# Fitting a helical minibinder to a DUF3168 protein

Let us begin with a tryptophan, the only one in our target, a DUF3168 domain-containing protein from Selenomonadaceae. It sat in a loop just beyond a strand carrying a tyrosine and a histidine, and the starting minibinder lay across that loop, that strand and a neighbouring helix.

Target sequence: MSVLSEVYQSLKASADVTSLLAEGRKSIYHGWSKDAGSYPVLIYGIAADVPHITADNREVSHFVTIRIHIVTKNGAFTKLFHAVNAAMVNLGYMRKMCNEVNDDDLRIMICDYTISKKVEE

Starting binder: NRFKTLNEFFHYYMDELNEAKSTKEKKRLIKEFKAVAEEFRKQGDKEMQRFIDEQERAIDEMLN

The two are predicted to dock like this:
């Protein structure tokens, strides 16, 4: 199963996530929110996929970073942030960073989640 | 096409590909995705076209 599909399924399956979104699972976007008419929404995507090769042990792996934007109009992030964290931790991700930014009238929390995946799939 | 939004379109095919049991079925779904994606690309500006290209790459990666 692709990394993107795993992330989407985890976010969609979380009642704590979908109950807080403006239109439930329909407010979960891959990479683009131009269709959003109401908030809050989530945007997920791959921010990085970096090969990692261990020469001596042949434990070849790569680091995948998933970036999630929590987009609100009012900046009420806490419950949705915790729900997203739980869904990503359940997939085995570690939160690498989380920053709040503003974009016009939008209040956005940008969270990066990273995991090491082995090449053997 | 039957999709109201690009979001519905993309996630429908992501789910179908995730559940597909054979490479033949996955290839059929990708072909269908690309046909519908072309309709969205024709109606969009450069930003939309770049977005559709990114979605196609993500879908192609689901073949394996």
């Amino acid at each position: 199963m692709s990394v993107l599909s795993e992330v989407y399924q985890s976010l969609k399956a979380s009642a704590d996530v979908t109950s807080l979104l403006a239109e439930g699972r329909k407010s979960i976007y891959h990479g683009w929110s131009k269709d959003a008419g109401s908030y809050p929404v989530l945007i997920y995507g791959i921010a990085a996929d970096v090969p990692h090769i261990t020469a001596d042990n042949r434990e070849v792996s790569h680091f995948v970073t998933i970036r999630i934007h929590i987009v609100t109009k009012n900046g009420a992030f806490t419950k949705l942030f915790h729900a997203v964290n739980a869904a990503m931790v359940n997939l085995g991700y570690m939160r690498k960073m989380c920053n709040e930014v503003n974009d016009d009238d939008l209040r956005i929390m940008i969270c990066d989640y990273t995991i090491s995946k082995k090449v053997e799939e | 096409n039957r999709f109201k939004t690009l979001n519905e379109f993309f996630h429908y095919y992501m789910d179908e590909l995730n559940e597909a049991k054979s490479t033949k079925e996955k290839k059929r779904l990708i072909k269908e995705f690309k046909a519908v994606a072309e309709e969205f690309r024709k109606q969009g500006d450069k930003e939309m076209q770049r977005f559709i290209d990114e979605q196609e790459r993500a879908i192609d990666e689901m073949l394996n």

Every structure and every verdict on binding here was computed, and none was measured.

At the outset, binder Leu6, Met48 and Phe51 gathered around our tryptophan, target Trp32. The binder's first helix ran past target Tyr29 and Tyr8, while its third helix reached target His30. We will compare each mutant with its parent, meaning the best design up to that point.

## Along the first helix

We start by replacing binder Asp15 with Glu, in the first helix, and the predicted binding of this mutant was on par with the parent's. The aspartate had made a hydrogen bond to target Gln9 and a salt bridge to target Lys12. Glutamate, one carbon longer, kept the salt bridge and exchanged the hydrogen bond for packing on target Tyr8. That looked like an even trade, and the parent stayed.

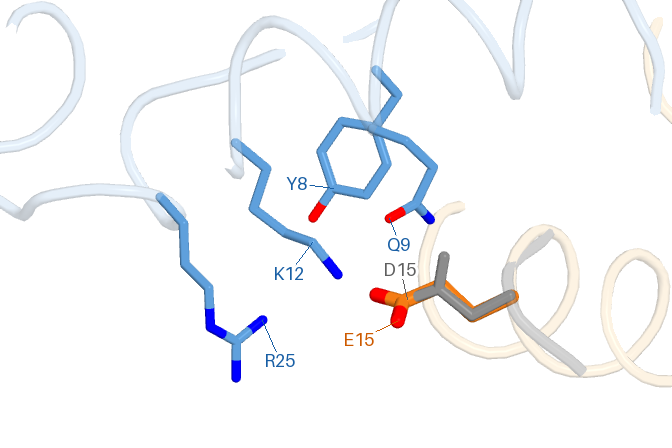
Binder Asp15 to Glu beside target Tyr8, Gln9 and Lys12, with the old side chain gray, the new one orange and target residues blue. Each close-up shows one of several predicted models, with close polar atoms joined by dashes; only those that persist from model to model count as bonds in the text.

The Asn7 to Tyr mutant, earlier in the same helix, was predicted to bind far less strongly. Asparagine had hydrogen-bonded to the backbone of target Lys26 and Ile28 while resting against target Tyr29. With tyrosine, the binder could not be placed reliably. A small amide can approach a backbone closely, and a bulky ring presumably could not, so Asn7 remained.

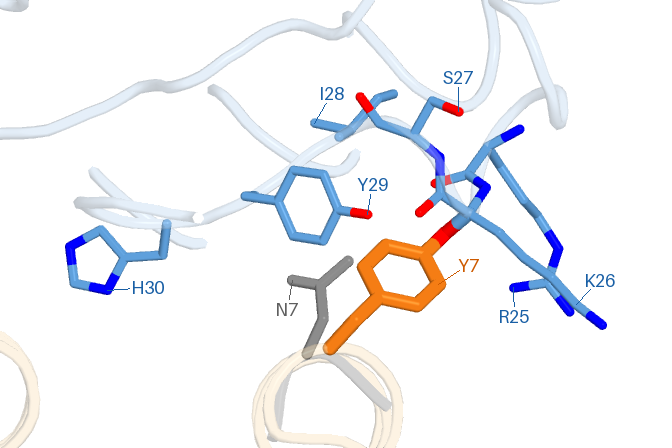
Binder Asn7 to Tyr near target Lys26, Ile28, Tyr29 and His30.

One turn along, the Phe10 to Tyr mutant showed reduced binding in the prediction and was set aside. Both rings lay against target His30. Elsewhere, binder Phe51 gained contact with that histidine, and binder Met14 lost contact with target Leu4. The added hydroxyl may have been enough to disturb the surrounding packing.

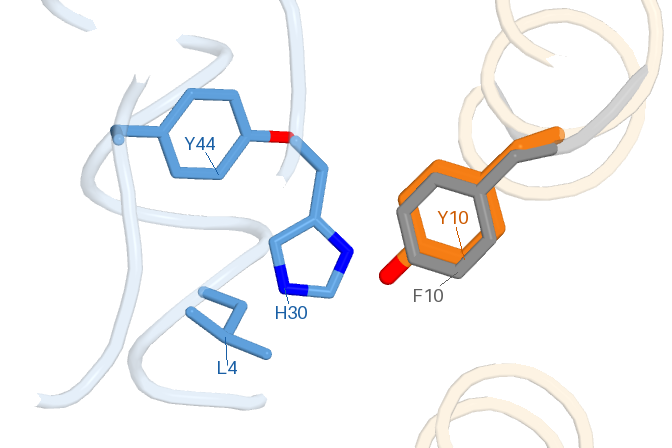
Binder Phe10 to Tyr among target Leu4, His30 and Tyr44.

## The target's strands and their surroundings

In the third helix came Gln55 to Met, and here the computed binding was about level with the parent's. A hydrogen bond to target His30 became a packing contact. Binder Ala58 gained a backbone hydrogen bond to target Ser2, binder Leu6 lost its own to target Asp35, and binder Asn7 and Asn18 shifted partners. Gains and losses apparently cancelled, and glutamine was retained.

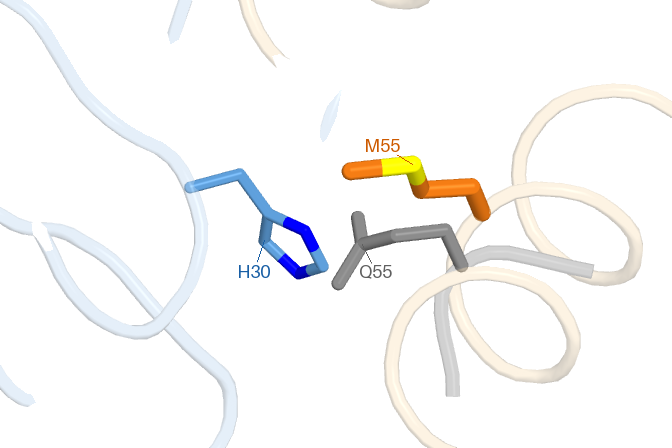
Binder Gln55 to Met next to target His30.

Back in the first helix, the His11 to Met mutant was expected to bind much less strongly. The histidine had nestled among target Tyr8, Tyr29 and Tyr44, with a hydrogen bond to Tyr44. Methionine gave no dependable complex and was dropped. A flexible, largely nonpolar chain was probably a poor substitute for a ring that could both pack and hydrogen-bond.

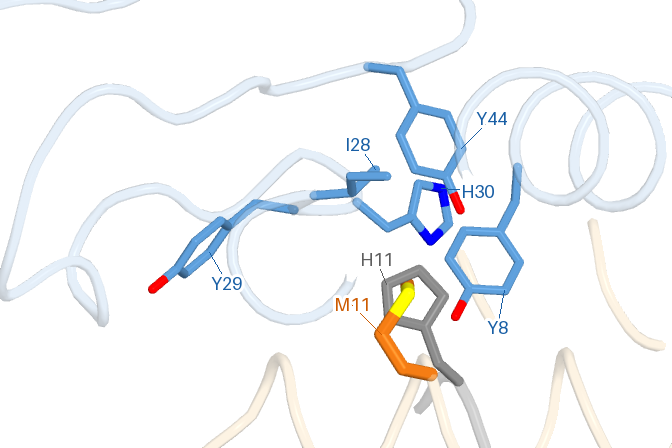
Binder His11 to Met among target Tyr8, Tyr29 and Tyr44.

The Asp45 to Asn mutant, in a binder loop, showed essentially unchanged binding in the model. Removing the charge removed a salt bridge to target Lys34, and asparagine found no lasting partner. Salt bridges open to water often contribute little, which may have been the case here. The parent was kept.

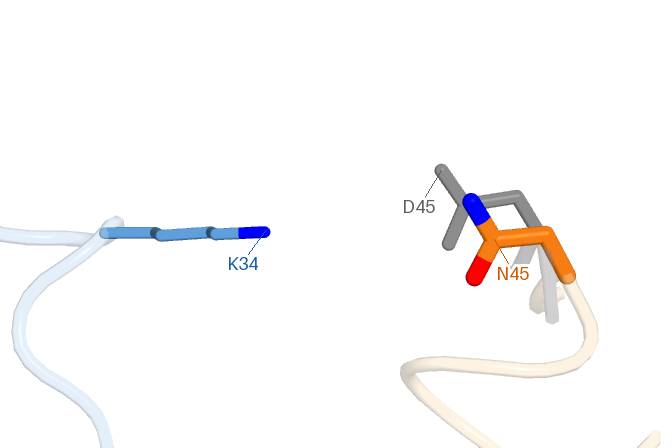
Binder Asp45 to Asn beside target Lys34.

Next we take binder Phe10 to Trp, whose predicted binding was weaker than the parent's. Phenylalanine had leaned from the first helix onto target His30, whereas tryptophan left the binder's placement uncertain. Together with the tyrosine result, this suggested little room for a larger ring, and Phe10 stayed.

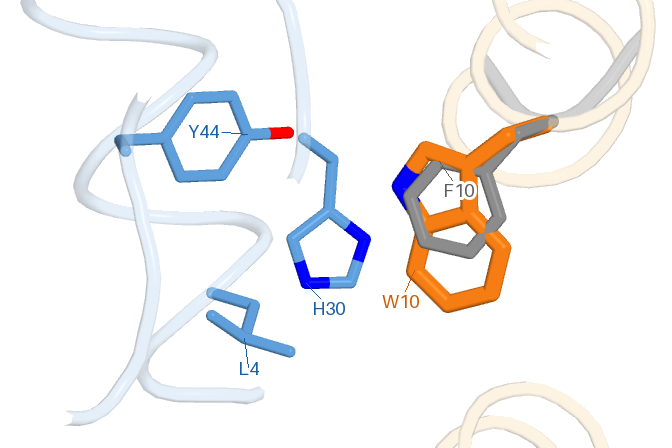
Binder Phe10 to Trp with target Leu4, His30 and Tyr44.

## Around target Tyr8

The Asp15 to Gly mutant was predicted to bind far less strongly and was discarded. Glycine had no side chain to offer target Gln9 or Lys12, and no trustworthy pose emerged. Since glutamate had been tolerated, the lost charge was a plausible cause. Glycine also tends to loosen helices, and this mutant could not separate those effects.

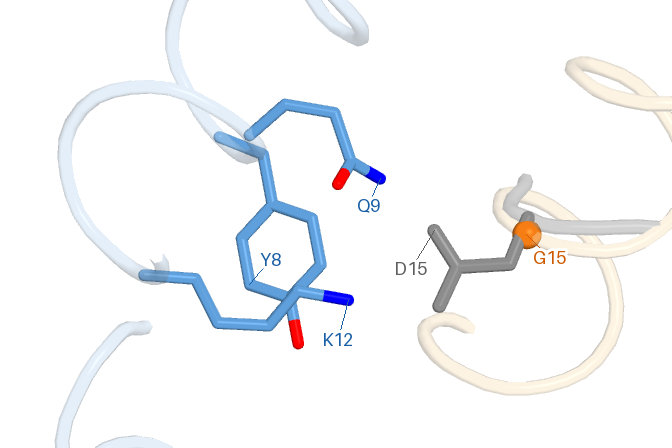
Binder Asp15 to Gly, laid onto the parent's pose, near target Tyr8, Gln9 and Lys12.

The His11 to Trp mutant showed sharply reduced binding in the prediction. Where histidine had fitted among the target's tyrosines, tryptophan produced no convincing arrangement. It too is aromatic and can donate a hydrogen bond, so its size or the position of its donor was probably the difficulty. Histidine remained.

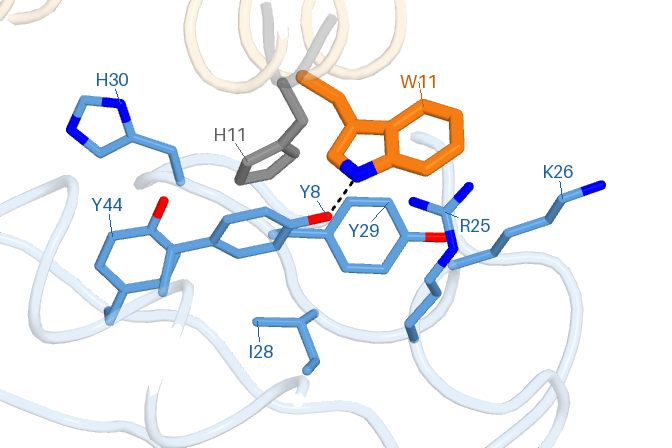
Binder His11 to Trp near target Tyr8, Tyr29, His30 and Tyr44.

Now consider binder Met14 to Phe, also in the first helix, where the computed binding was weaker than the parent's. Methionine had lain along Leu4, Ser5 and Tyr8 of the target's helix, while the mutant could not be positioned with confidence. A rigid ring may have been unable to follow that surface, and the replacement was not kept.

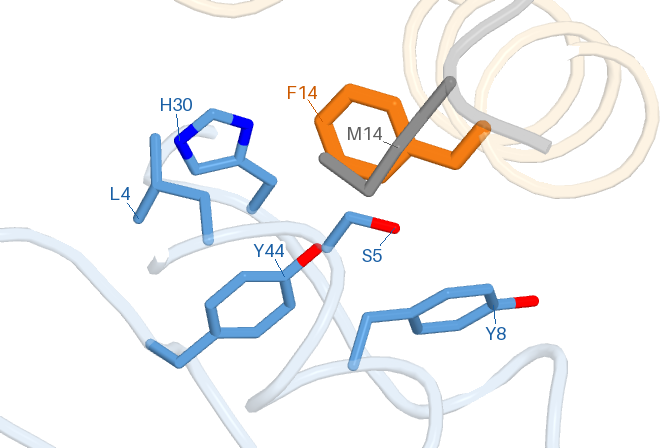
Binder Met14 to Phe beside target Leu4, Ser5 and Tyr8.

## Around target His30 and Trp32

The Phe51 to Asn mutant, in the third helix, was predicted to bind far more strongly, and it became the new parent. Phenylalanine had rested on target Trp32, but asparagine lay against target His30. Binder Glu54 now packed on target Leu4 and hydrogen-bonded to His30, and binder Asn7 moved a hydrogen bond from the backbone of target Lys26 to that of His30. Meanwhile, binder Leu6 let go of target Asp35, and binder Asn18 of target Met1.

Notice that a reasonable-looking aromatic contact was given up. One reading is that the smaller side chain let the third helix settle against His30, bringing other residues into play.

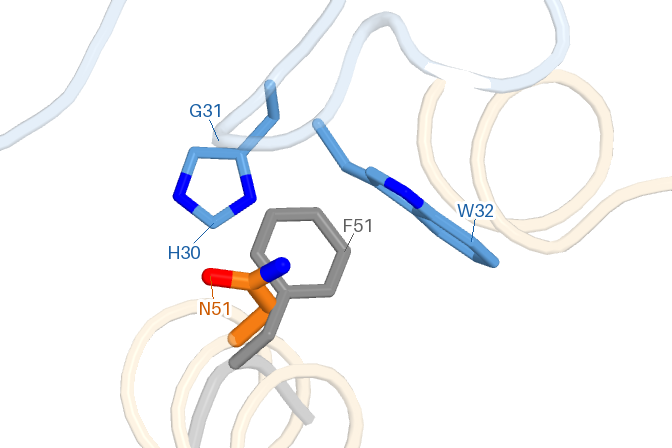
Binder Phe51 to Asn, with the earlier binder laid onto the mutant's pose, near target His30, Gly31 and Trp32.

On this parent, the Gln55 to Asp mutant showed greatly reduced binding in the model and was rejected. Aspartate still hydrogen-bonded to target His30 but no longer packed against it. Next door, binder Glu54 lost its hold on target Leu4 and His30, although binder Glu47 formed a salt bridge with target Lys34. Long, neutral methionine had been tolerated in the earlier parent, so perhaps a short acid beside Glu54 unsettled this patch.

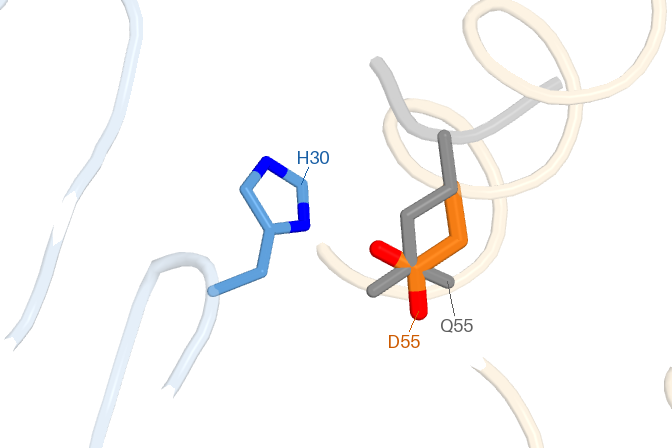
Binder Gln55 to Asp next to target His30.

We return to the first helix for His11 to Asn, whose predicted binding fell below the parent's. Asparagine still touched target Tyr8 and found the backbone of target Ile28, while binder Asn18 picked up target Gln9. Gone were the packing on target Tyr29 and the hydrogen bond to target Tyr44. Like methionine and tryptophan, asparagine seemed unable to match histidine's combination of shape and polarity, so His11 stayed.

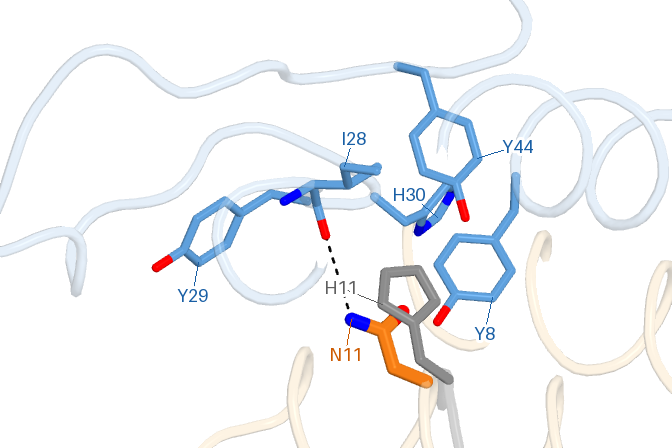
Binder His11 to Asn among target Tyr8, Ile28, Tyr29 and Tyr44.

The Glu54 to Asn mutant, in the third helix, was expected to bind less strongly. Glutamate had stretched across target Leu4, His30 and Ile46, hydrogen-bonding to His30 and to the backbone of Ile46. Asparagine only grazed Leu4 and His30. Either the shorter chain or the missing charge could have been responsible, and glutamate was retained.

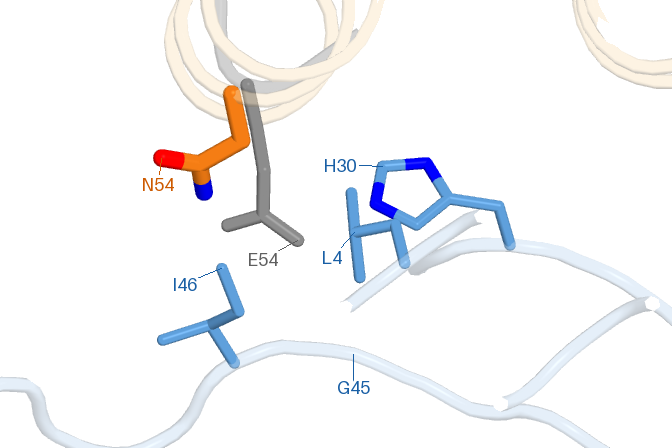
Binder Glu54 to Asn near target Leu4, His30 and Ile46.

The Glu54 to Asp mutant showed reduced computed binding as well, and was also left behind. Aspartate kept the charge yet merely brushed target Leu4 and His30, and binder Met14 lost contact with Leu4. Both short side chains fell away from the target, which pointed to reach as the requirement here.

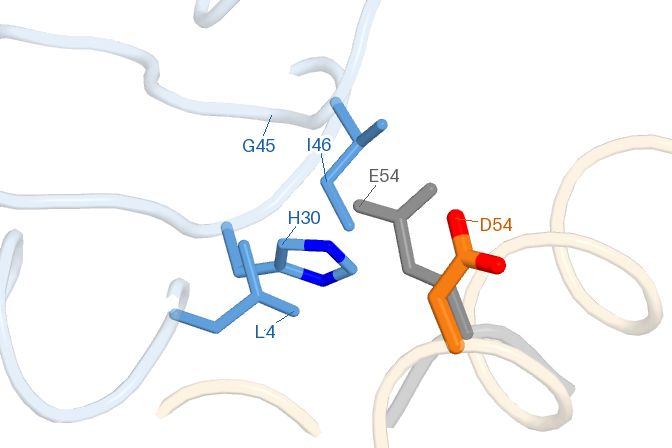
Binder Glu54 to Asp near target Leu4, His30 and Ile46.

## From the target's helix to its tryptophan loop

Take binder Asp15 to Asn, for which predicted binding was far weaker than the parent's. The aspartate had engaged target Gln9 and Lys12, and its neutral counterpart yielded no reliable complex. Asparagine is nearly the same size, so with glutamate tolerated and glycine not, the simplest inference was that this position needed a negative charge. Asp15 stayed.

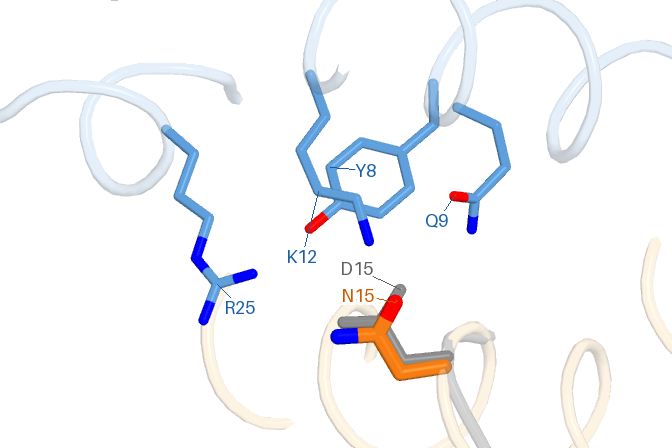
Binder Asp15 to Asn, laid onto the parent's pose, beside target Tyr8, Gln9 and Lys12.

The Phe10 to Thr mutant was modelled as binding much less strongly and was dropped. The ring had covered target His30, whereas threonine made no persistent contact. Binder Asn7 slipped from the backbone of His30 back to that of target Lys26, binder Glu54 lost target Ile46, and binder Asn18 gained target Gln9. With both larger and smaller residues faring worse, phenylalanine appeared well matched to this space.

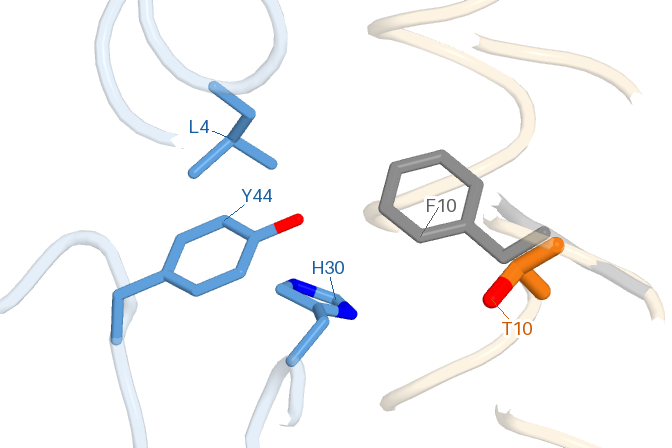
Binder Phe10 to Thr with target Leu4, His30 and Tyr44.

The Met14 to Leu mutant showed improved binding in the prediction and became the parent, carrying Asn51 with it. Leucine kept methionine's contacts with target Ser5 and Tyr8 but not with target Leu4. Binder Phe10 now reached Leu4, and binder Met62 met target Met1. Unlike the phenylalanine tried here earlier, a compact aliphatic side chain may have let its neighbours draw closer.

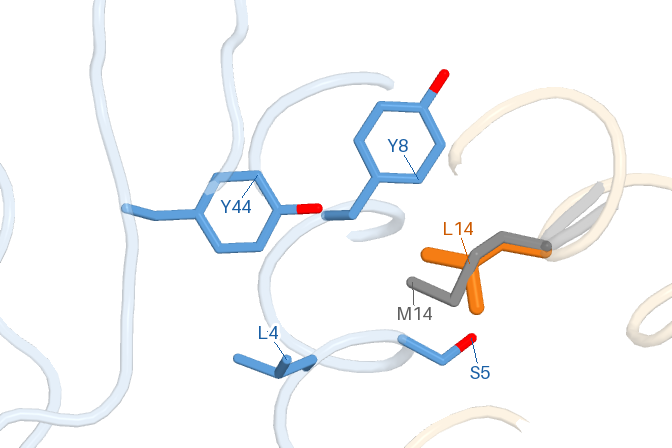
Binder Met14 to Leu beside target Leu4, Ser5 and Tyr8.

For Glu47 to Gln, early in the third helix, the computed binding was on par with the parent's. Glutamate had only skimmed target Trp32 and Lys34. Glutamine packed against Trp32, and binder Asn51 shifted from target His30 to Gly31. Closer contact with the tryptophan brought no evident net benefit, so the parent stood.

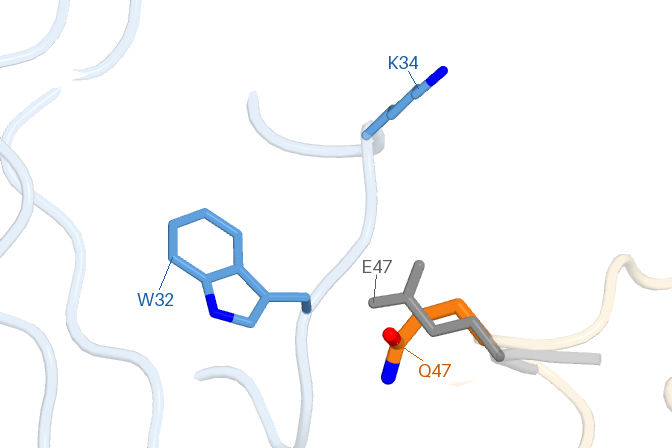
Binder Glu47 to Gln near target Trp32 and Lys34.

## The interface as a whole

The best design carried Phe51 to Asn and Met14 to Leu. It was predicted to bind far more strongly than the starting binder, and its interface was modelled with confidence.

Final binder: NRFKTLNEFFHYYLDELNEAKSTKEKKRLIKEFKAVAEEFRKQGDKEMQRNIDEQERAIDEMLN

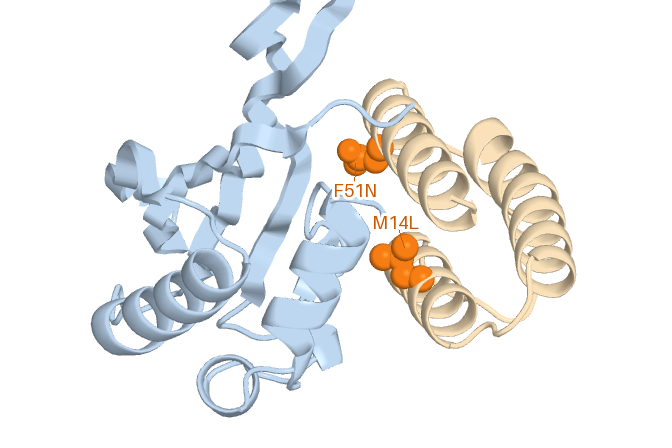
The whole final complex, with the target pale blue, the binder pale orange and the replaced side chains, Leu14 and Asn51, as orange spheres.

We began at target Trp32, but the predictions favored a binder centred on target His30, the nearby tyrosines and Leu4. On the binder's first helix, they favored a small amide at position 7 for the target's backbone, a plain phenyl ring at 10 and a histidine at 11 bonded to target Tyr44. They also preferred a compact aliphatic residue at 14 and an acid at 15 facing target Lys12.

On the third helix, the predictions favored asparagine over phenylalanine at 51, the reach of glutamate at 54 and a long, neutral side chain at 55. The charges at binder positions 45 and 47, near target Lys34, could each be removed with little effect. The things to avoid, by these predictions, were bulkier rings at 7, 10, 11 and 14, a small residue at 10, giving up the histidine at 11, a neutral residue at 15, and shortened side chains at 54 or 55.